# Shaping a minibinder against FlaF

The starting design is an 83-residue minibinder that rests its first and third helices against a largely helical surface of FlaF, a flagellar biosynthesis regulator from Fodinicurvata. All structures and binding outcomes described here come from a computational model rather than from measurement.

Target sequence, possibly one domain of the protein: MTDSISPSMSKAYLNAYAQAQSMRSVRSREADIFRRVIWGLKEARKSGERMQTVRAISDARRLWGVVHDSVVHPENHYPDQLKASLASIALTVLREVQSEEPDLDFLISVTASVGEGLDDAPSSSSAENS

Starting binder sequence: QAILRFFIRIADRMLAHILKRIDKLASSPNGNPEKIESFRRRFAELADILQNSKNLSPEDIFELFKELMSLLEEIEEEEEEEE

Modelled complex:
């Protein structure tokens, strides 16, 4: 029994665990941004308020600008054809957010699909939660 | 694998958007029936490709989005001509 080894292993384990949690926290913050934009779009659709809709669309435009820039960034190592397809999606969304009457259902759905891709789902358990 | 599922979800959302625009265009009294039928046929072809998406290659993905963009642009042009 080597308790001194145990404390040293516990410290190293805690450091590795904190590092893993920090990396999950970064992805969680990215997912939080998507969730906030989605929530704003859903609230604007529900309320019908003009200023709320303008703000929600502006937030979506800003988010998708970042998405587009991330896709086309030189350090993005996806295959060129996939980068082109993803860039086309982002540009389609950016065109929609600039239209006079943006399709909020489309914006919500496509933004949610990207946000779902950012979430960890090691267990996509279908357990019903009420 | 995860990238393919993500891509399939996005393509599905784009098709749903396109279908809504085709249906709106078809309900217009000034719609061009032959173009609307062509849009519906192209929509059905793309939807079938997506439904059978188990073995999409990267090249298939690129072609699918090229066709989705082309179809949407042609629908937008037809919408502008309806007055």
């Amino acid at each position: 029994m080597t308790d001194s080894i145990s404390p040293s292993m516990s410290k190293a384990y805690l450091n590795a665990y904190a590092q893993a949690q920090s990396m999950r926290s970064v992805r969680s913050r990215e997912a939080d941004i998507f969730r906030r934009v989605i929530w704003g779009l859903k609230e604007a659709r529900k309320s019908g308020e003009r200023m709320q809709t303008v703000r929600a669309i502006s937030d979506a435009r800003r988010l998708w600008g970042v998405v587009h820039d991330s896709v086309v960034h030189p350090e993005n190592h996806y295959p060129d054809q996939l980068k082109a397809s993803l860039a086309s999606i982002a540009l389609t969304v950016l065109r929609e957010v600039q239209s006079e009457e943006p399709d909020l259902d489309f914006l919500i759905s496509v933004t949610a699909s990207v946000g779902e891709g950012l979430d960890d789902a090691p267990s996509s358990s279908s357990a019903e939660n009420s | 694998q995860a990238i393919l599922r993500f891509f399939i979800r996005i393509a599905d959302r784009m098709l749903a958007h396109i279908l809504k625009r085709i249906d709106k265009l078809a309900s217009s009294p000034n719609g061009n029936p032959e173009k609307i039928e062509s849009f519906r046929r192209r929509f059905a072809e793309l939807a079938d490709i997506l439904q059978n998406s188990k073995n999409l290659s990267p090249e298939d993905i690129f072609e699918l989005f090229k066709e989705l963009m082309s179809l949407l642009e042609e629908i937008e042009e037809e919408e502008e001509e309806e007055e």

Along binder helix 1, F6 lies against target L86 and V114, I10 against I89 and V110, and M14 against F106. Polar residues flank this hydrophobic stripe. Binder R9 forms a salt bridge with target E116, R13 touches S109 and hydrogen-bonds to S113, H17 meets D103 and F106, and K20 pairs with D103 and D105. From helix 3, binder F62, F65 and M69 cover target Q81, A84, S85, S88 and I89.

Each round mutates the parent sequence, meaning the best design so far, and is compared with it.

## Round 1: R9Y + I61L

The R9Y + I61L variant ranks lower, and the parent sequence is kept. Beforehand, binder R9 pairs with target E116, while I61 on helix 3 only grazes target S85. Tyrosine cannot supply arginine's charge, but the variant has no reliably modelled placement on the target, so its contacts cannot be read and neither mutation can be singled out.

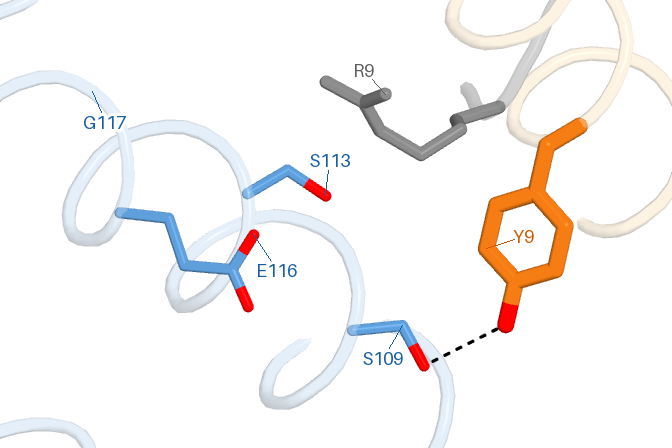
R9Y near target S113 and E116, with the old side chain gray, the new one orange and target residues blue. In every panel, a dashed line is a polar contact in that particular model; the text counts only contacts that most of the models share.

## Round 2: M14F

M14F is predicted to bind far better and becomes the parent sequence. Methionine at this helix 1 position touches only target F106. Phenylalanine keeps that contact and also reaches target I89 and T92. Its broad, rigid ring probably fills the space between two target helices more completely than a slender methionine, burying more nonpolar surface.

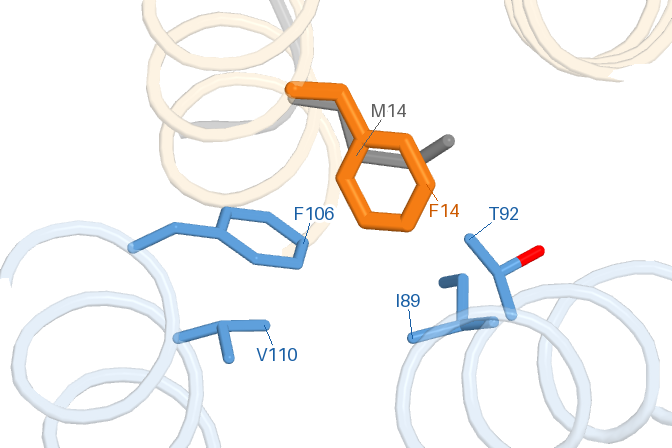
M14F with target I89, T92, F106 and V110.

## Round 3: R9Y + F14Y

With R9Y + F14Y, the modelled interface deteriorates sharply, and both mutations are discarded. Binder Y9 rests on target S113, giving up the salt bridge to E116. Y14 retains the phenylalanine's contacts and adds a hydrogen bond to target T92. Elsewhere, binder E73 gains a salt bridge to target R95, while binder F62 leaves target L82. The new polar contacts evidently do not compensate, although the cost cannot be divided between the tyrosines.

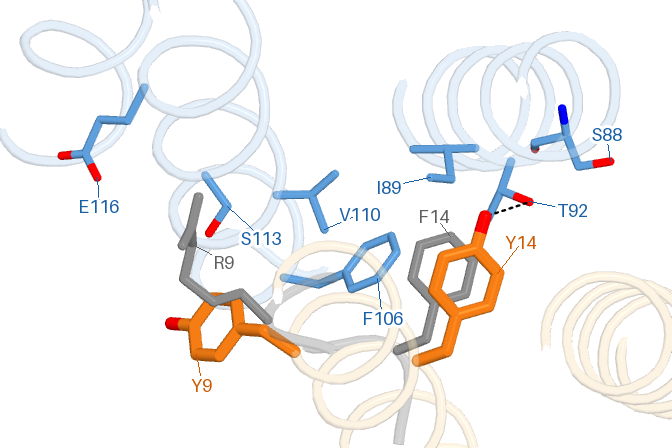
R9Y + F14Y with target I89, T92, F106, S113 and E116.

## Round 4: I3R + F7H

I3R + F7H is expected to hurt binding, so the parent sequence stays. Binder I3 has only a glancing contact with target L82, which R3 now packs against. The larger change is at binder position 7, where phenylalanine lies across target L82, S85, L86 and I89. Histidine keeps L82 and hydrogen-bonds to S85, but loses L86 and I89. Bringing polar side chains to this greasy patch may be the problem.

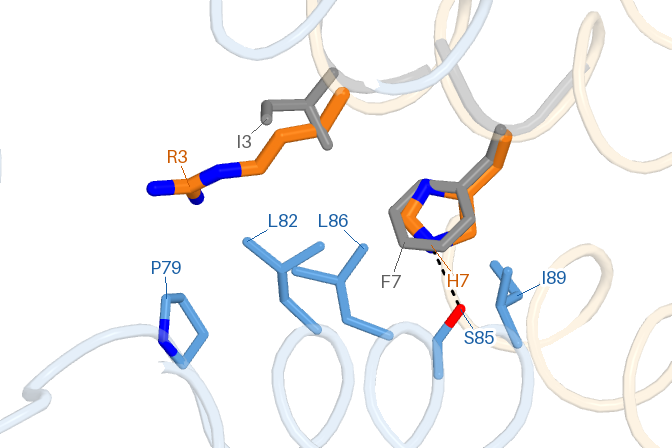
I3R + F7H with target L82, S85, L86 and I89.

## Round 5: F14Y + F62H

The combination F14Y + F62H is predicted to bind worse and is set aside. Binder Y14 keeps the ring's packing and hydrogen-bonds to target T92 and the backbone of I89. On helix 3, H62 retains target Q81 but loses the phenylalanine's contact with L82. Binder F6 and M69 pick up target G117 and T92, respectively.

Both Y14 variants rank below their parent, suggesting that the hydroxyl's bonds may not repay the cost of removing it from water. Each carries a second mutation, however, so this remains an inference.

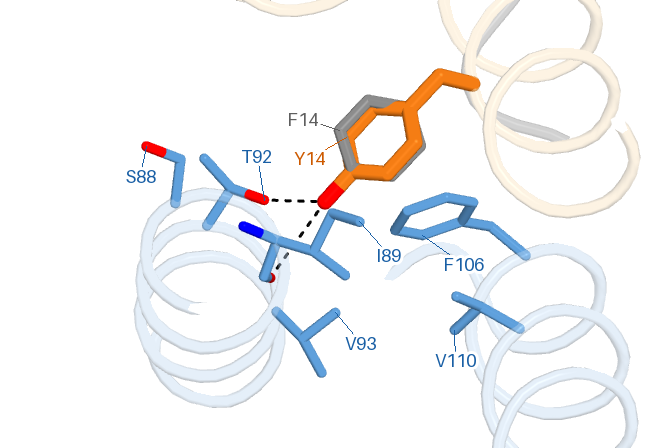
F14Y with target I89, T92, F106 and V110.

## Round 6: F14L

F14L is expected to reduce affinity, and phenylalanine is retained. Leucine touches target F106 but no longer I89 or T92, much like the original methionine. Binder I10 also loses target V110, while binder F65 gains target S85. This single mutation suggests that hydrophobicity alone is insufficient at position 14, where the ring's reach appears to matter.

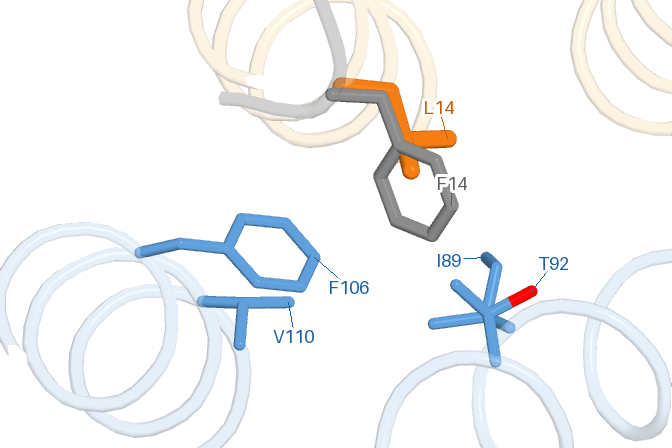
F14L with target I89, T92, F106 and V110.

## Round 7: R21Y

R21Y ranks far lower and is not carried forward. In the parent sequence, R21 on binder helix 1 forms a salt bridge with target E96. A bulky, neutral tyrosine is a plausible mismatch for that acidic neighbor. The variant's position on the target is too uncertain to show whether lost charge or awkward shape is responsible.

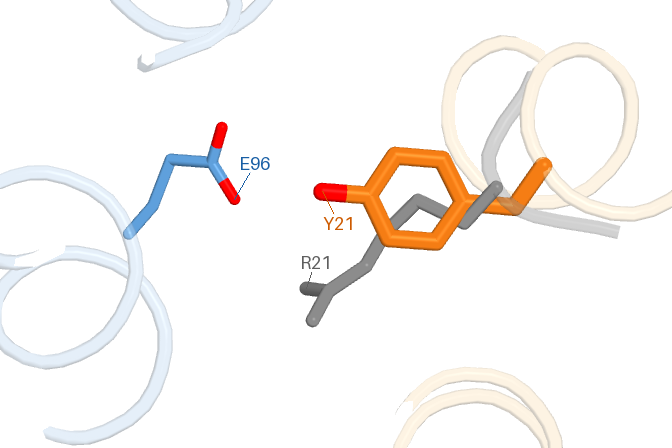
R21Y beside target E96.

## Round 8: R13Q

The modelled interface improves with R13Q, which joins the parent sequence. Binder R13 lies against target F106 and S109 without a salt bridge. Glutamine keeps S109, gives up F106, and hydrogen-bonds to target S113 and the backbone of V110. Binder I3 also settles against target L82. A shorter, neutral side chain may be easier to accommodate on this uncharged patch.

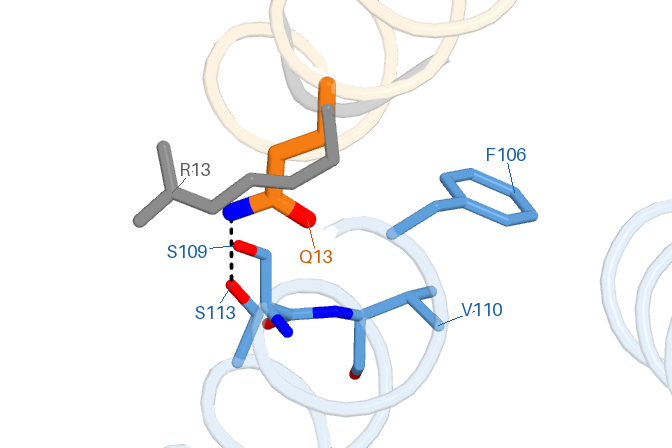
R13Q with target F106, S109, V110 and S113.

## Round 9: A11T + Q13A

A11T + Q13A is expected to enhance affinity, and both mutations are adopted. Binder position 11 has no persistent target contact as either alanine or threonine. A13 still touches target S109 but cannot make glutamine's hydrogen bonds, so those appear dispensable.

Contacts shift around it: binder R9, F14 and F65 gain packing with target E116, V110 and S85, respectively, while binder F7 loses target L86 and I89, and M69 loses I89. Less bulk at position 13 may let the helix settle differently, which also fits round 8, but an indirect contribution from T11 cannot be excluded.

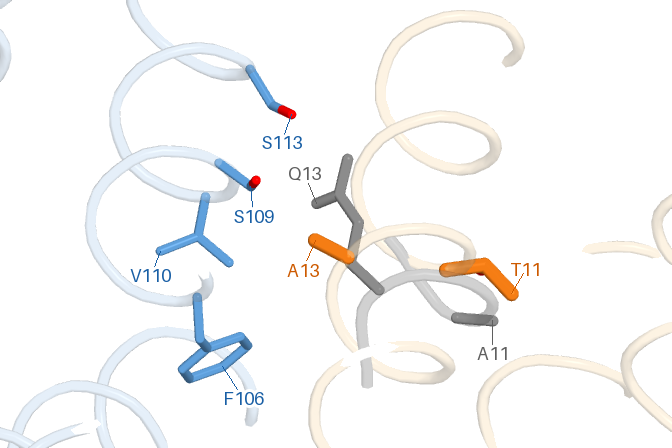
A11T + Q13A with target F106, S109, V110 and S113.

## Round 10: F6M + F7M

F6M + F7M ranks higher and gives the next parent sequence. Binder F6 contacts target L86, I89, S113 and V114, whereas M6 contacts V114 and G117. At binder position 7, methionine keeps target S85 and releases L82. Binder R9 and I10 also lose packing against target E116 and V110, respectively.

These mostly reduced contacts do not explain the gain. Flexible methionines may fit more comfortably than rigid rings while staying nonpolar, unlike the earlier H7, but neither mutation is tested alone.

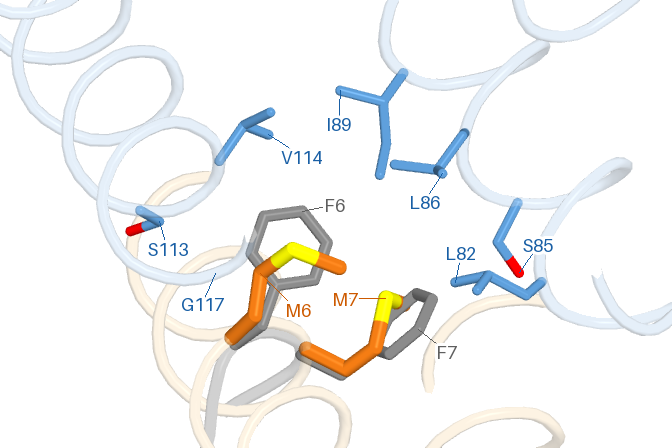
F6M + F7M with target L82, S85, L86, I89, V114 and G117.

## Round 11: E76Y

E76Y leaves predicted binding about the same, and the parent sequence stands. On binder helix 3, E76 forms a salt bridge with target R95, and tyrosine packs against that arginine instead. Binder E80 takes up a salt bridge with R95, perhaps offsetting the loss. Binder R21 pairs with target E96 but also approaches the like charge of R95.

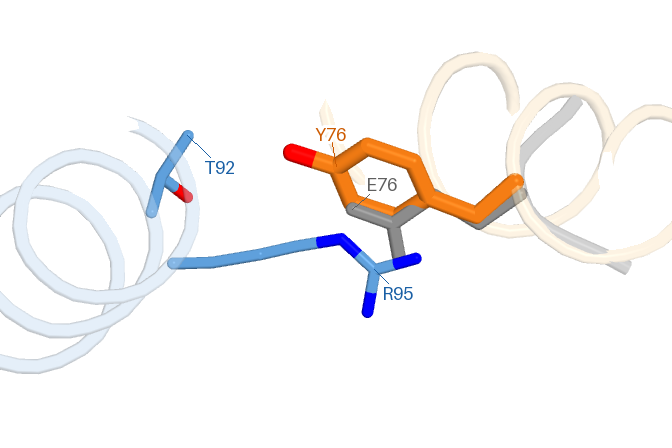
E76Y with target T92 and R95.

## Round 12: K20R + S28N

K20R + S28N ranks about level with the parent sequence and is not adopted. Binder K20 packs against target D103 and forms salt bridges with D103 and D105, while arginine keeps only the D103 bridge. Binder position 28, in a loop, has no lasting target contact either way. Binder A13 gains target S109, but I10 loses target S113, F14 loses V110, and H17 loses its hydrogen bond to E96, all with little net effect.

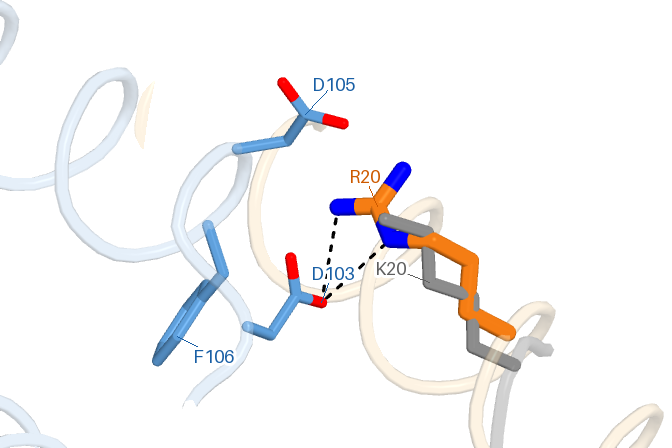
K20R with target D103, D105 and F106.

## Round 13: K20R

K20R alone is expected neither to help nor to hurt, so lysine stays. Binder R20 again pairs only with target D103, and the same shifts recur at binder I10, A13 and F14. Binder M7 gains target I89, and binder R21 bridges to target E96. Either positive side chain seems adequate beside these aspartates.

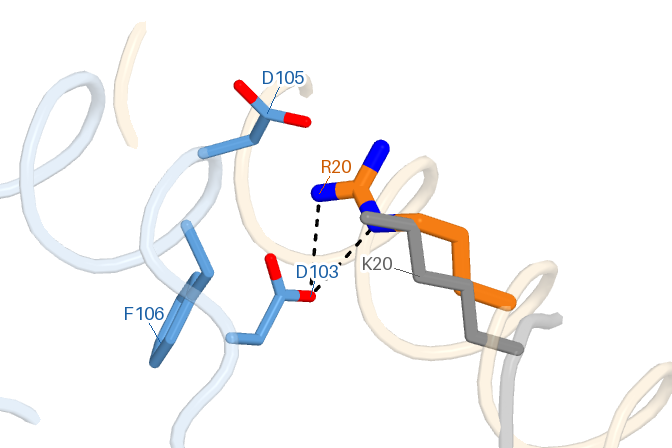
K20R beside target D103, D105 and F106.

## Round 14: I3V

With I3V, the modelled interface is about as good as before, and the parent sequence is unchanged. Both binder side chains pack against target L82, and binder M7 gains target I89. Isoleucine's extra carbon apparently contributes little at this end of helix 1.

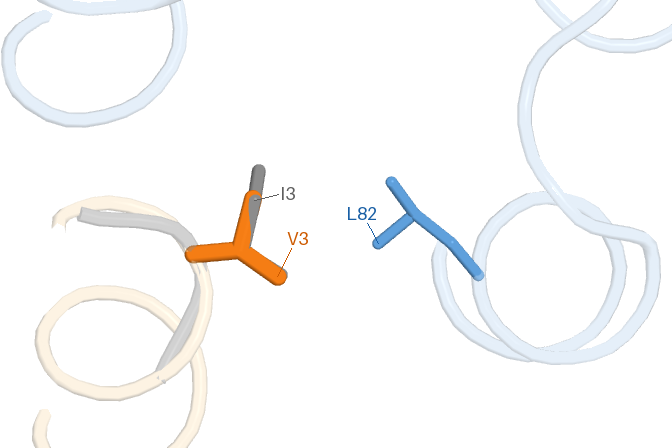
I3V beside target L82.

## Round 15: I10V

I10V makes no appreciable difference to predicted affinity and is not kept. Binder I10 touches target I89 and S113, while the shorter valine reaches only I89. Preserving the hydrophobic contact is probably enough here.

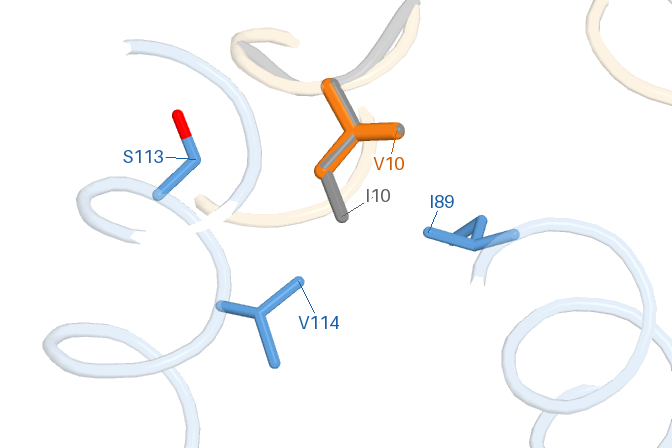
I10V with target I89, S113 and V114.

## Round 16: R9T

R9T ranks alongside the parent sequence, which is retained. Binder position 9 exchanges its salt bridge to target E116 for a hydrogen bond to target S113. The bridge thus appears replaceable in this background, so lost charge alone is a doubtful explanation for the R9Y variants. Tyrosine's bulk or the accompanying mutations may matter more.

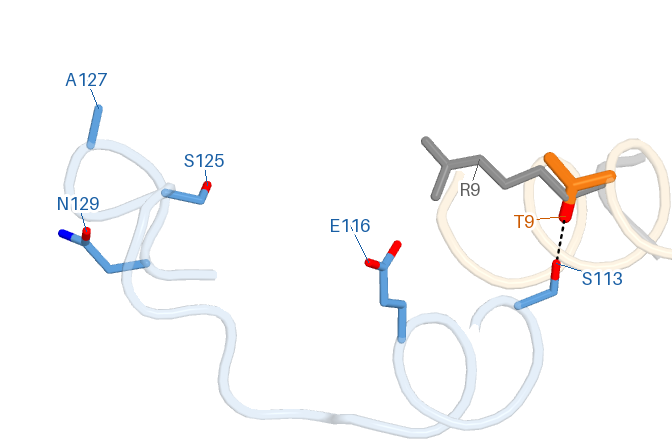
R9T with target S113 and E116.

## The resulting design

The best design is the one from round 10, carrying F6M + F7M + A11T + R13A + M14F relative to the start. It ranks far higher than the starting design, and its interface is predicted with confidence.

Final binder sequence: QAILRMMIRITDAFLAHILKRIDKLASSPNGNPEKIESFRRRFAELADILQNSKNLSPEDIFELFKELMSLLEEIEEEEEEEE

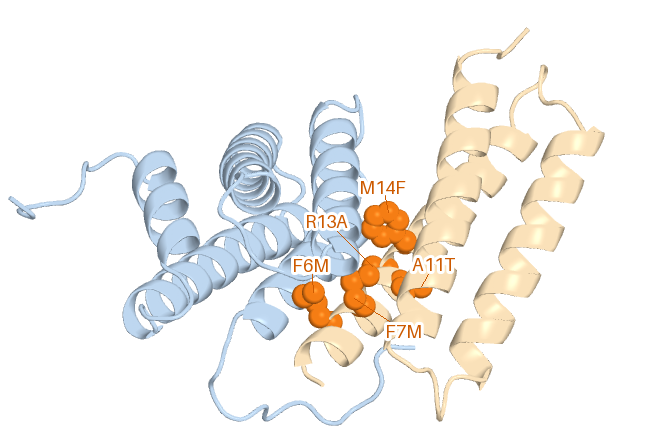
The final complex, with the target pale blue, the binder pale orange and side chains that differ from the start shown as orange spheres.

## What FlaF wants from a binder

The predictions favor a hydrophobic stripe on binder helix 1, anchored by F14 against target I89, T92, F106 and V110. Isoleucine or valine serves at binder position 3, against target L82, and at position 10, against I89. Methionines at binder positions 6 and 7 are favored as a pair, meeting target V114, G117 and S85. Position 13 does best with alanine, tested together with T11. From helix 3, binder F62, F65 and M69 cover target Q81, L82, S85, S88 and I89, although no single mutation tests their value.

Around this core, the models favor lysine or arginine at binder position 20 near target D103, and keeping R21 near target E96. Binder H17, never varied, hydrogen-bonds to both of those acids. The salt bridges from binder R9 and E76 appear replaceable, by threonine and tyrosine respectively.

The clearest choices to avoid are leucine or methionine at binder position 14, arginine at 13 and tyrosine at 21. Tyrosine at 9 or 14, arginine at 3, histidine at 7 or 62 and leucine at 61 are disfavored less certainly, since they appear only in combinations. Overall, the predictions favor well-fitted nonpolar packing in the core over extra hydrogen bonds.